# Editing an antibody Fv against an Enterococcus YdhG-like protein

The target is a YdhG-like domain-containing protein from Enterococcus.

Target sequence: MAKKTPPIDTQAYIDQAAPEAQALLSQLAVLLRKMQPTEEKIKWGQPFFFYKERRASIAAYKEHVSVSFSEDLTPEETNQAKNLGYATGQKRVNIRFDQSIPDELLEEMIKKK

Starting Fv, numbered sequentially along each chain: VH: QVQLVQSGSEVKKPGASVTVSCKASGYISDDSAVHWVRQAPGQGLEWIGWIYPYIGTTNYGQKFEDRVSMTRETSISTAYMELRSLRSDDTAVYYCLTEELVGNPQEFYWGQGTLVTVSS VL: DIQMTQSPSTLSASVGDRVTITCRASQTISGDLAWYQQKPGKAPNILIYKASTLYNGVPARFSGGGSGTEFTLTISGLQPDDFATYYCQQDYGERWTFGQGTKVEIK

Predicted starting complex, target first:
Amino acid sequence: MAKKTPPIDTQAYIDQAAPEAQALLSQLAVLLRKMQPTEEKIKWGQPFFFYKERRASIAAYKEHVSVSFSEDLTPEETNQAKNLGYATGQKRVNIRFDQSIPDELLEEMIKKK
Amino acid sequence: QVQLVQSGSEVKKPGASVTVSCKASGYISDDSAVHWVRQAPGQGLEWIGWIYPYIGTTNYGQKFEDRVSMTRETSISTAYMELRSLRSDDTAVYYCLTEELVGNPQEFYWGQGTLVTVSS
Amino acid sequence: DIQMTQSPSTLSASVGDRVTITCRASQTISGDLAWYQQKPGKAPNILIYKASTLYNGVPARFSGGGSGTEFTLTISGLQPDDFATYYCQQDYGERWTFGQGTKVEIK
Repeated sequence: MAKKTPPIDTQAYIDQAAPEAQALLSQLAVLLRKMQPTEEKIKWGQPFFFYKERRASIAAYKEHVSVSFSEDLTPEETNQAKNLGYATGQKRVNIRFDQSIPDELLEEMIKKK
Repeated sequence: QVQLVQSGSEVKKPGASVTVSCKASGYISDDSAVHWVRQAPGQGLEWIGWIYPYIGTTNYGQKFEDRVSMTRETSISTAYMELRSLRSDDTAVYYCLTEELVGNPQEFYWGQGTLVTVSS
Repeated sequence: DIQMTQSPSTLSASVGDRVTITCRASQTISGDLAWYQQKPGKAPNILIYKASTLYNGVPARFSGGGSGTEFTLTISGLQPDDFATYYCQQDYGERWTFGQGTKVEIK
């Protein structure tokens, strides 16, 4: 079972993802790079962006993409995401393939911490 | 102050399978990887693979890809490594260890090791 | 896979000596190199990560250097407790590899 070699970088990860996810992943990568990470690399099969003692990662799933953070969302952050129409999970905001990325919400989460 | 406690030693015959467990006794984020490394008697360290318990993603060394499976049971903070179709040269001490990416310094916690002996 | 080659394989030294172990990678690994110490019958202990960063609690006589493809572990003022086998390990790629090990014997 040649499951697949882990991608060598973020672009390789995006290229291996389902076509429906690729635009969102690319937009997320642009946003996270704008936030000036100290390091960007593939860890555990997915792109990670490090900001000193914090990190974010992106991943594609069957019906959405996710942005994950170092800590769980606060109740306030969860409500904020829900009011904007985004599902959440443990440490993550989920973006369906038919949604745009929530730039300001994600930027605020990166900066807050 | 995390401790990884591995299951006890095993004696197996060629062709059998073995499963080694690795349980965390303190808090470990499910957002950290578990690696498995083995060491044959008198030999160096050999990486087998990792599992990322948060979503269950795995990556195995090429030598092991067809024979190893790594799984986890998140509710009891336990990772498992199964090695199938055992041969005598699989005799080794098998270690689990955790890798965290956040914090300074990085945290690496090693299990105590599990001796697996494969003999006819 | 990235091959890691250590030298020497065995090294004999006296207490108080300065010893250096080298590790070469088959391709650049930037600074993504760790050093481990292993004593007989025990799991390895990390000494150095990111080529030169001393792990918490490791004595200051240990130091790491290098980048790219050539790396060193130096022990300044060798102690009896430093009798052990030392391994380098790269974590640049998703597949880790270890050097073959260097056994340090104290005379």

All complexes described here are computer models, and the binding outcomes drawn from them are predictions, not measurements.

## L:E94D

The edit L:E94D, in CDR-L3, is predicted to boost binding. (L: and H: mark the binder's light and heavy chains; target residues have no prefix.) The glutamate rests against P6 and hydrogen-bonds to the backbone of G45. Aspartate, one methylene shorter, gives up P6 but packs against W44 and bonds to the backbone of both W44 and G45. The shorter reach probably places the carboxylate better against this target loop. This variant becomes the parent sequence, on which further edits are made.

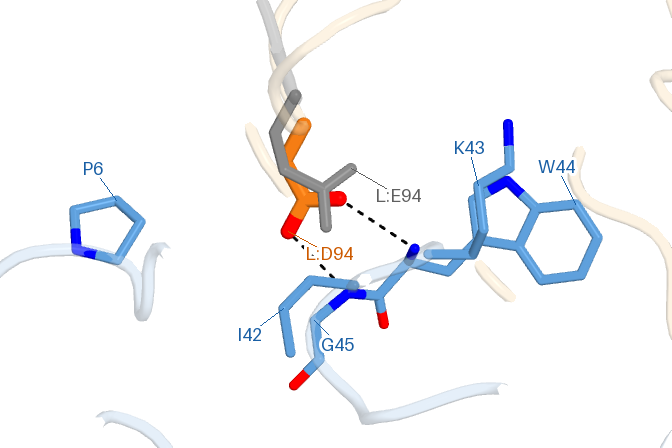
L:E94D beside P6, W44 and G45, with the old side chain in gray, the new one in orange and target residues in blue. These views use one predicted model apiece and draw its polar contacts as dashes; only those that persist from model to model count as bonds in the text.

## H:Y52L

With H:Y52L in CDR-H2, the Fv is predicted to bind worse. Leucine still touches W44, but H:Y54 loses its hydrogen bond to R92, and H:L101 comes away from K43 and F50. New links from H:Y27 to Q90 and from H:D31 to R92 do not compensate. The tyrosine may therefore help position the neighboring loops, and the parent sequence keeps it.

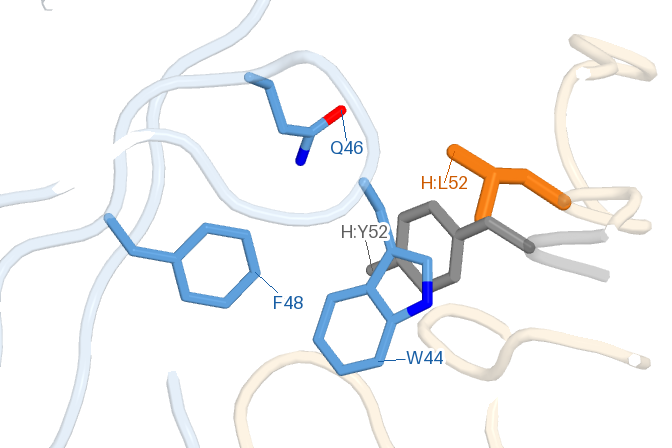
H:Y52L with target residues W44, Q46 and F48.

## H:A33G/H:T57W/H:E99W

The combination H:A33G/H:T57W/H:E99W, spanning the three heavy-chain CDRs, is strongly disfavored by the calculation. In the parent sequence these positions converge on W44: H:A33 packs against it, H:T57 grazes it, and H:E99 packs and hydrogen-bonds there while forming a salt bridge with K43. The variant cannot be placed reliably on the target, so its contacts are unknown. Loss of the acid and crowding by the tryptophans are plausible causes, but no single edit can be blamed. None is kept.

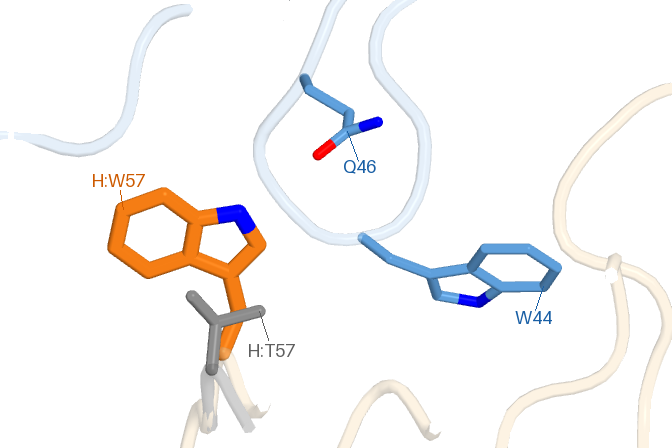
H:T57W near W44 and Q46, with the variant superimposed on the pose of the parent sequence.

## H:A33L/H:L101D/H:V102S

Together, H:A33L/H:L101D/H:V102S are expected to reduce affinity. In CDR-H3 of the parent sequence, H:L101 nestles among K43, W44, F48 and F50, and its backbone bonds to R55. The variant docks differently. H:L33 still meets W44, but H:D101 only brushes R92, and position 102 trades light contact with R55 and S70 for light contact with K91 and R92. A carboxylate likely suits the aromatic patch poorly, although the accompanying edits cloud that inference. The parent sequence stands.

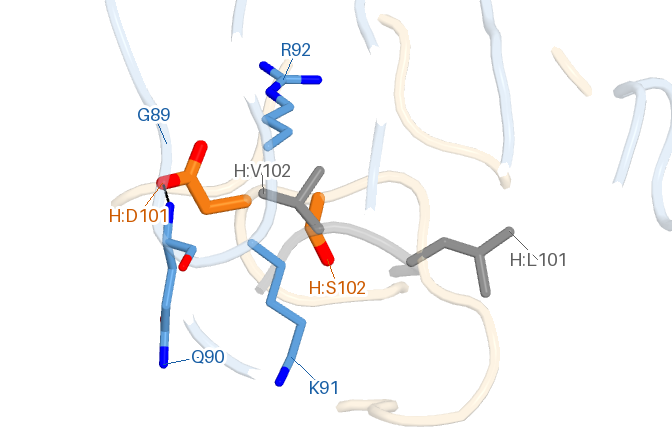
H:L101D and H:V102S near Q90, K91 and R92, with the earlier binder superimposed on the new pose.

## H:D31E

The CDR-H1 edit H:D31E is predicted to be neutral. Aspartate forms a salt bridge with R55, whereas the longer glutamate lies against K91 and pairs with R92. With several basic side chains in reach, the acid seems to exchange one partner for another of similar value. The edit is not carried forward.

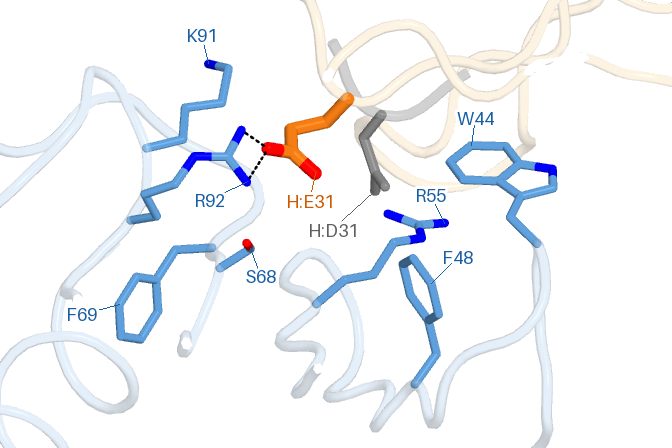
H:D31E among target residues including R55, K91 and R92.

## H:I55K

H:I55K, in CDR-H2, is expected to enhance affinity greatly. Isoleucine offers only packing against Y61. Lysine preserves that contact and adds hydrogen bonds to Y13 and the backbone of A60. Its shape probably explains the gain, since a long hydrocarbon stem can lie along a ring while the terminal amine reaches acceptors beyond it. Elsewhere, H:S29 and H:D30 gain contacts with Q90 and H:D31 bonds to S68, although H:Y54 loses its bond to R92. The edit joins L:E94D in the parent sequence.

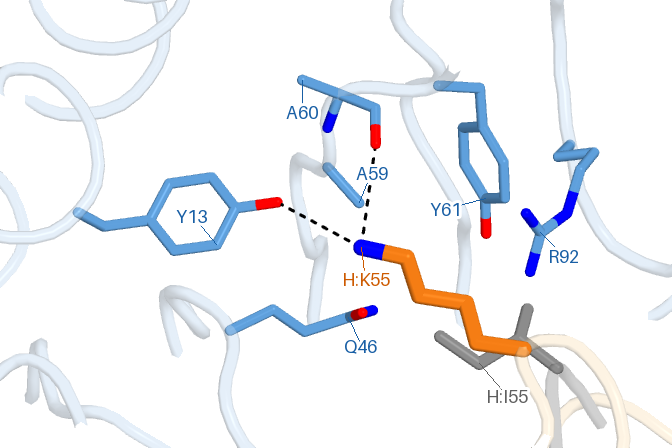
H:I55K with target residues including Y13, A60 and Y61.

## H:Y52F/H:G103N/L:G93Y

The variant H:Y52F/H:G103N/L:G93Y is predicted to bind much worse. Phenylalanine keeps the packing against W44 and Q46 but lacks the hydroxyl that bonds to R92. In CDR-H3, H:N103 turns a glancing contact with E53 into packing and a backbone hydrogen bond. In CDR-L3, L:Y93 finds no lasting partner, where glycine just reached K43. Contacts from CDR-H1 to D72, Q90 and K91 are also lost. A local gain can thus accompany an overall loss, which cannot be divided among these edits. All are discarded.

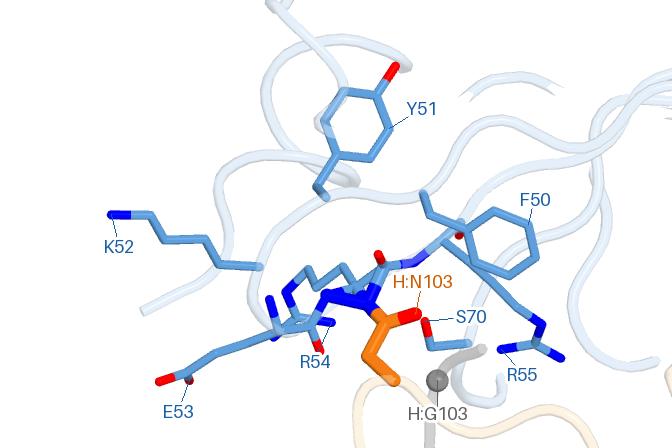
H:G103N near E53, R55 and S70, with the earlier binder superimposed on the new pose.

## H:D30H

Predicted binding is essentially unchanged by H:D30H in CDR-H1. Both residues lie against Q90 and hydrogen-bond to it through their own backbone. A main-chain bond needs no particular side chain, which probably explains the tolerance. The parent sequence retains aspartate.

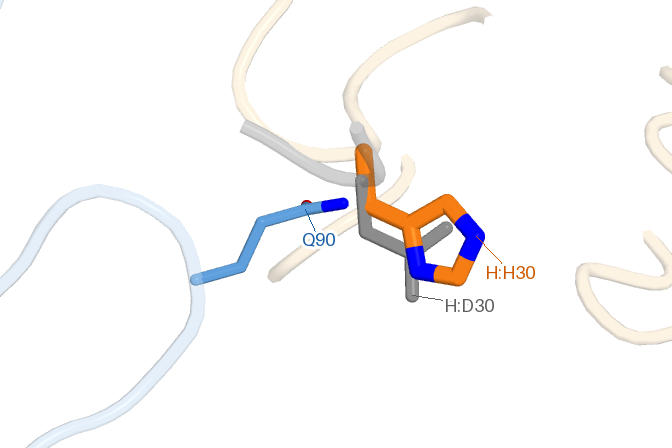
H:D30H beside target residue Q90.

## H:A33V/H:E100A/L:G93N

H:A33V/H:E100A/L:G93N is predicted to diminish binding sharply. Valine still contacts W44, but alanine in CDR-H3 removes the salt bridge from H:E100 to K91, and L:N93 makes no persistent contact. The binder shifts, bringing H:H35 onto W44 and H:V102 onto F48 and S68, while CDR-H1 loses contacts with D72, Q90 and K91. Extra bulk beside W44 or the missing charge could drive the shift, but this variant isolates neither. It is set aside.

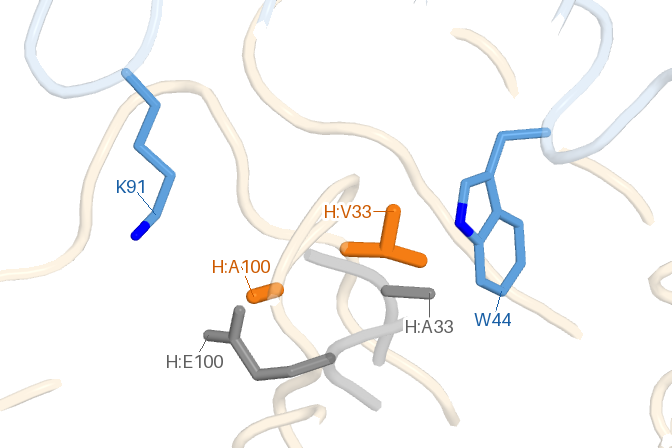
H:A33V and H:E100A with target residues W44 and K91.

## H:Y54Q

The calculation disfavors H:Y54Q in CDR-H2. Tyrosine packs against Y61 and R92, both of which glutamine scarcely reaches. A broad ring can cover aromatic and guanidinium groups in a way that a flexible amide cannot, so lost packing is a likely cause. H:S29 gains a bond to K91 but loses one to Q90, and H:Y27 lets go of D72. The tyrosine stays.

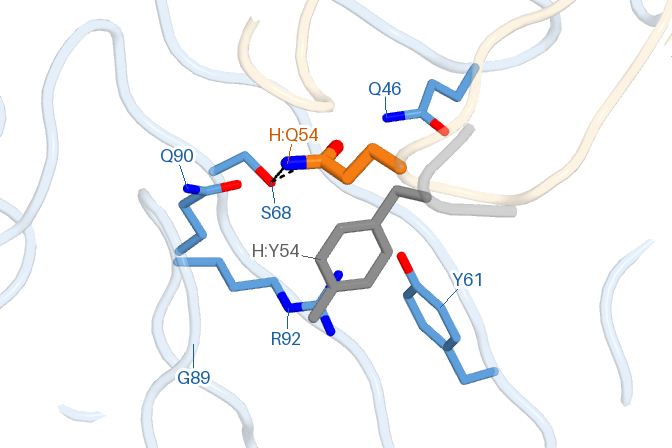
H:Y54Q among target residues including Y61, Q90 and R92.

## H:S29R/H:L101D/H:N104S

The set H:S29R/H:L101D/H:N104S is predicted to be deleterious. In CDR-H1, arginine forms a salt bridge with D72, but gives up serine's hydrogen bond to Q90 and brings positive charge close to K91. H:D101 pairs with R55 in place of leucine's packing against K43, W44, F48 and F50. Position 104 has no stable contact in either form. The new ion pairs appear insufficient to offset lost packing and possible repulsion, and the parent sequence is unchanged.

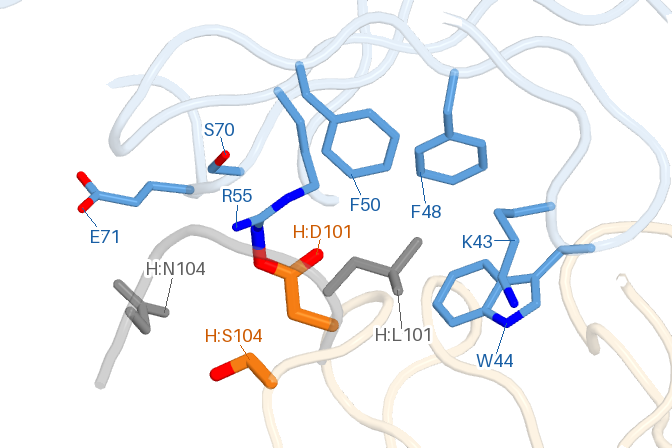
H:L101D and H:N104S with target residues including K43, W44, F48, F50 and R55.

## H:Y52F

On its own, H:Y52F is expected to reduce affinity. The ring remains against W44 and Q46, but the hydrogen bond to R92 disappears, and a new salt bridge from H:D30 to R92 does not make up for it. Because phenylalanine and leucine both fall short, the hydroxyl seems to matter in addition to packing. The predicted loss is smaller than for H:Y52F/H:G103N/L:G93Y, suggesting that the other edits there add a cost. Tyrosine is again retained.

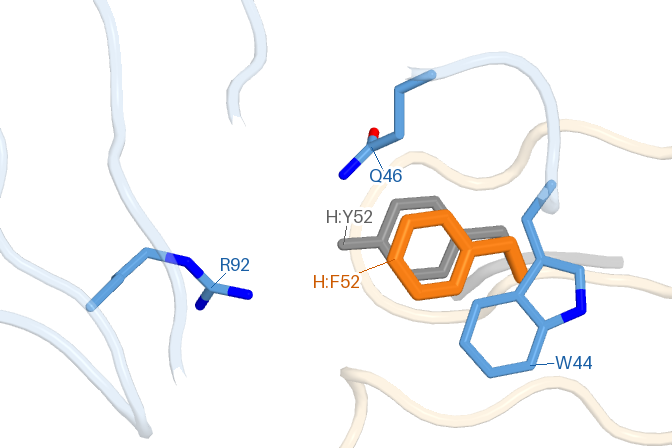
H:Y52F with target residues W44, Q46 and R92.

## H:I28T/H:S32Y/H:P105D

The variant H:I28T/H:S32Y/H:P105D is favored by the calculation. Direct contacts do not explain why: positions 28 in CDR-H1 and 105 in CDR-H3 have no stable target partner before or after, and position 32 only skims W44. Nearby, H:S29 and H:D31 gain polar contacts with K91, while some contacts with D72 and Q90 lapse. An indirect effect on loop shape is possible, but no one edit can be credited. All three enter the parent sequence.

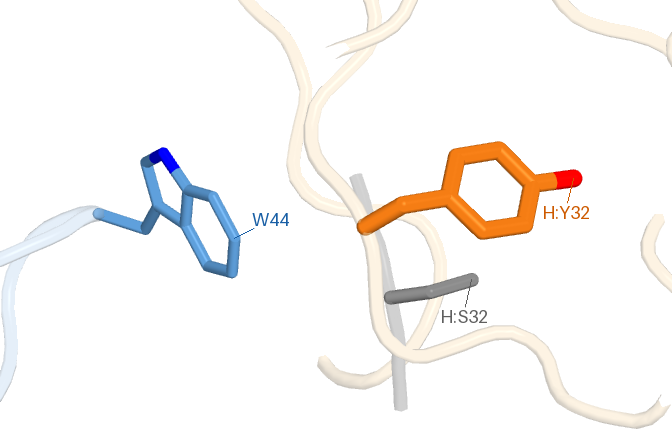
H:S32Y beside target residue W44.

## H:L101D

Made alone, H:L101D is predicted to diminish binding. Aspartate forms salt bridges with K43 and R55, but surrenders leucine's contacts with W44, F48 and F50, and CDR-H1 loses contacts with Q90 and K91. The site has basic edges around an aromatic surface, and ion pairs probably fail to repay the lost hydrophobic packing and the cost of stripping water from a carboxylate. This reading agrees with both combinations containing H:L101D. Leucine is kept.

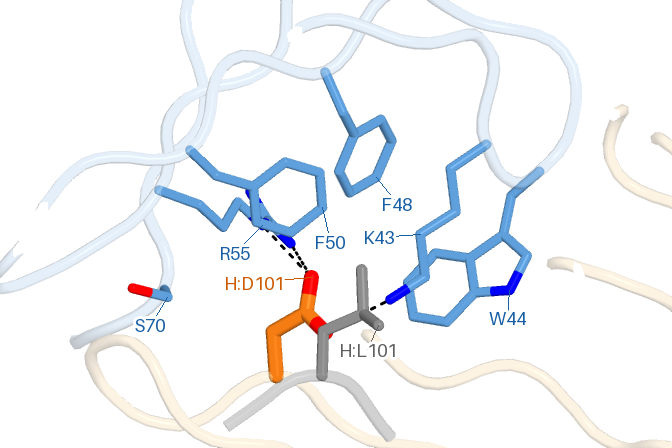
H:L101D with target residues including K43, W44, F48, F50 and R55.

## H:D31L/H:Y52W/H:Y54I

With H:D31L/H:Y52W/H:Y54I, the Fv is predicted to bind far worse. In CDR-H1, leucine settles against F48 and S70 but cannot form aspartate's salt bridges with R55 and K91. In CDR-H2, H:W52 preserves the packing against W44 and Q46, whereas H:I54 has no lasting contact where tyrosine lies against S68 and Q90 and bonds to the Q90 backbone. H:S29 and H:D30 also lose contacts around Q90 and K91. The missing acid and the weaker engagement of this target loop are plausible causes, although the effects of the three edits cannot be separated. None is carried forward.

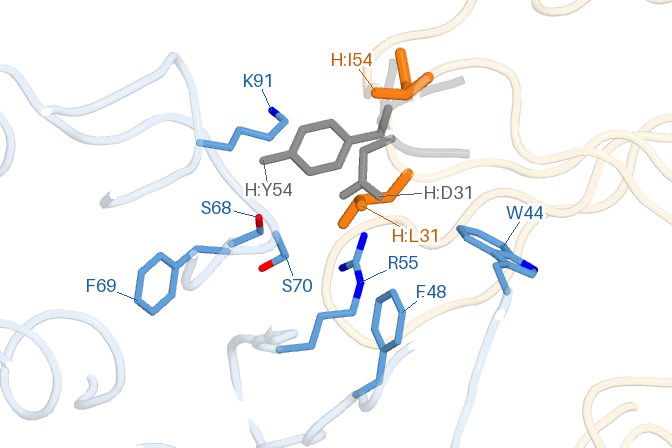
H:D31L and H:Y54I with target residues including F48, R55, S68, S70 and K91.

## L:E94D/H:I55K/H:I28T/H:S32Y/H:P105D

The best design overall carries these five edits. It is predicted to bind far better than the starting Fv, and its interface is modeled with confidence.

Final sequence: VH: QVQLVQSGSEVKKPGASVTVSCKASGYTSDDYAVHWVRQAPGQGLEWIGWIYPYKGTTNYGQKFEDRVSMTRETSISTAYMELRSLRSDDTAVYYCLTEELVGNDQEFYWGQGTLVTVSS VL: DIQMTQSPSTLSASVGDRVTITCRASQTISGDLAWYQQKPGKAPNILIYKASTLYNGVPARFSGGGSGTEFTLTISGLQPDDFATYYCQQDYGDRWTFGQGTKVEIK

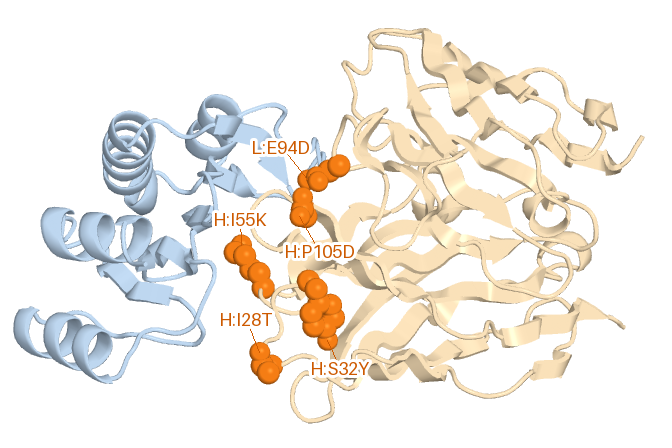
The whole final complex, with the target in pale blue, the binder in pale orange and the side chains that differ from the start as orange spheres.

## What the predictions favor against this target

The modeled interface centers on W44 and its neighbors. H:A33, H:W50, H:Y52 and H:E99 surround the tryptophan, and H:L101 extends the packing to F48 and F50. The predictions favor hydrophobic leucine over aspartate at H:101, tyrosine over leucine or phenylalanine at H:52, and the shorter acid at L:94, where it bonds to the backbone of W44 and G45.

Around this center, acids meet the target's basic residues: H:E99 pairs with K43, L:D32 with K41, and H:D31 with R55 and K91. The largest predicted gain comes from lysine at H:55, which combines packing against Y61 with a bond to the A60 backbone. Tyrosine is preferred to glutamine at H:54, and lies against S68 and Q90 in the final model. Histidine at H:30 and glutamate at H:31 are tolerated where tested.

The predictions discourage trading the hydrophobic packing of H:L101 for salt bridges and replacing H:Y52 or H:Y54. Removing the acid at H:31 and changing H:A33, H:E99, H:E100 or L:G93 also warrant caution, although the evidence against them comes only from combined edits.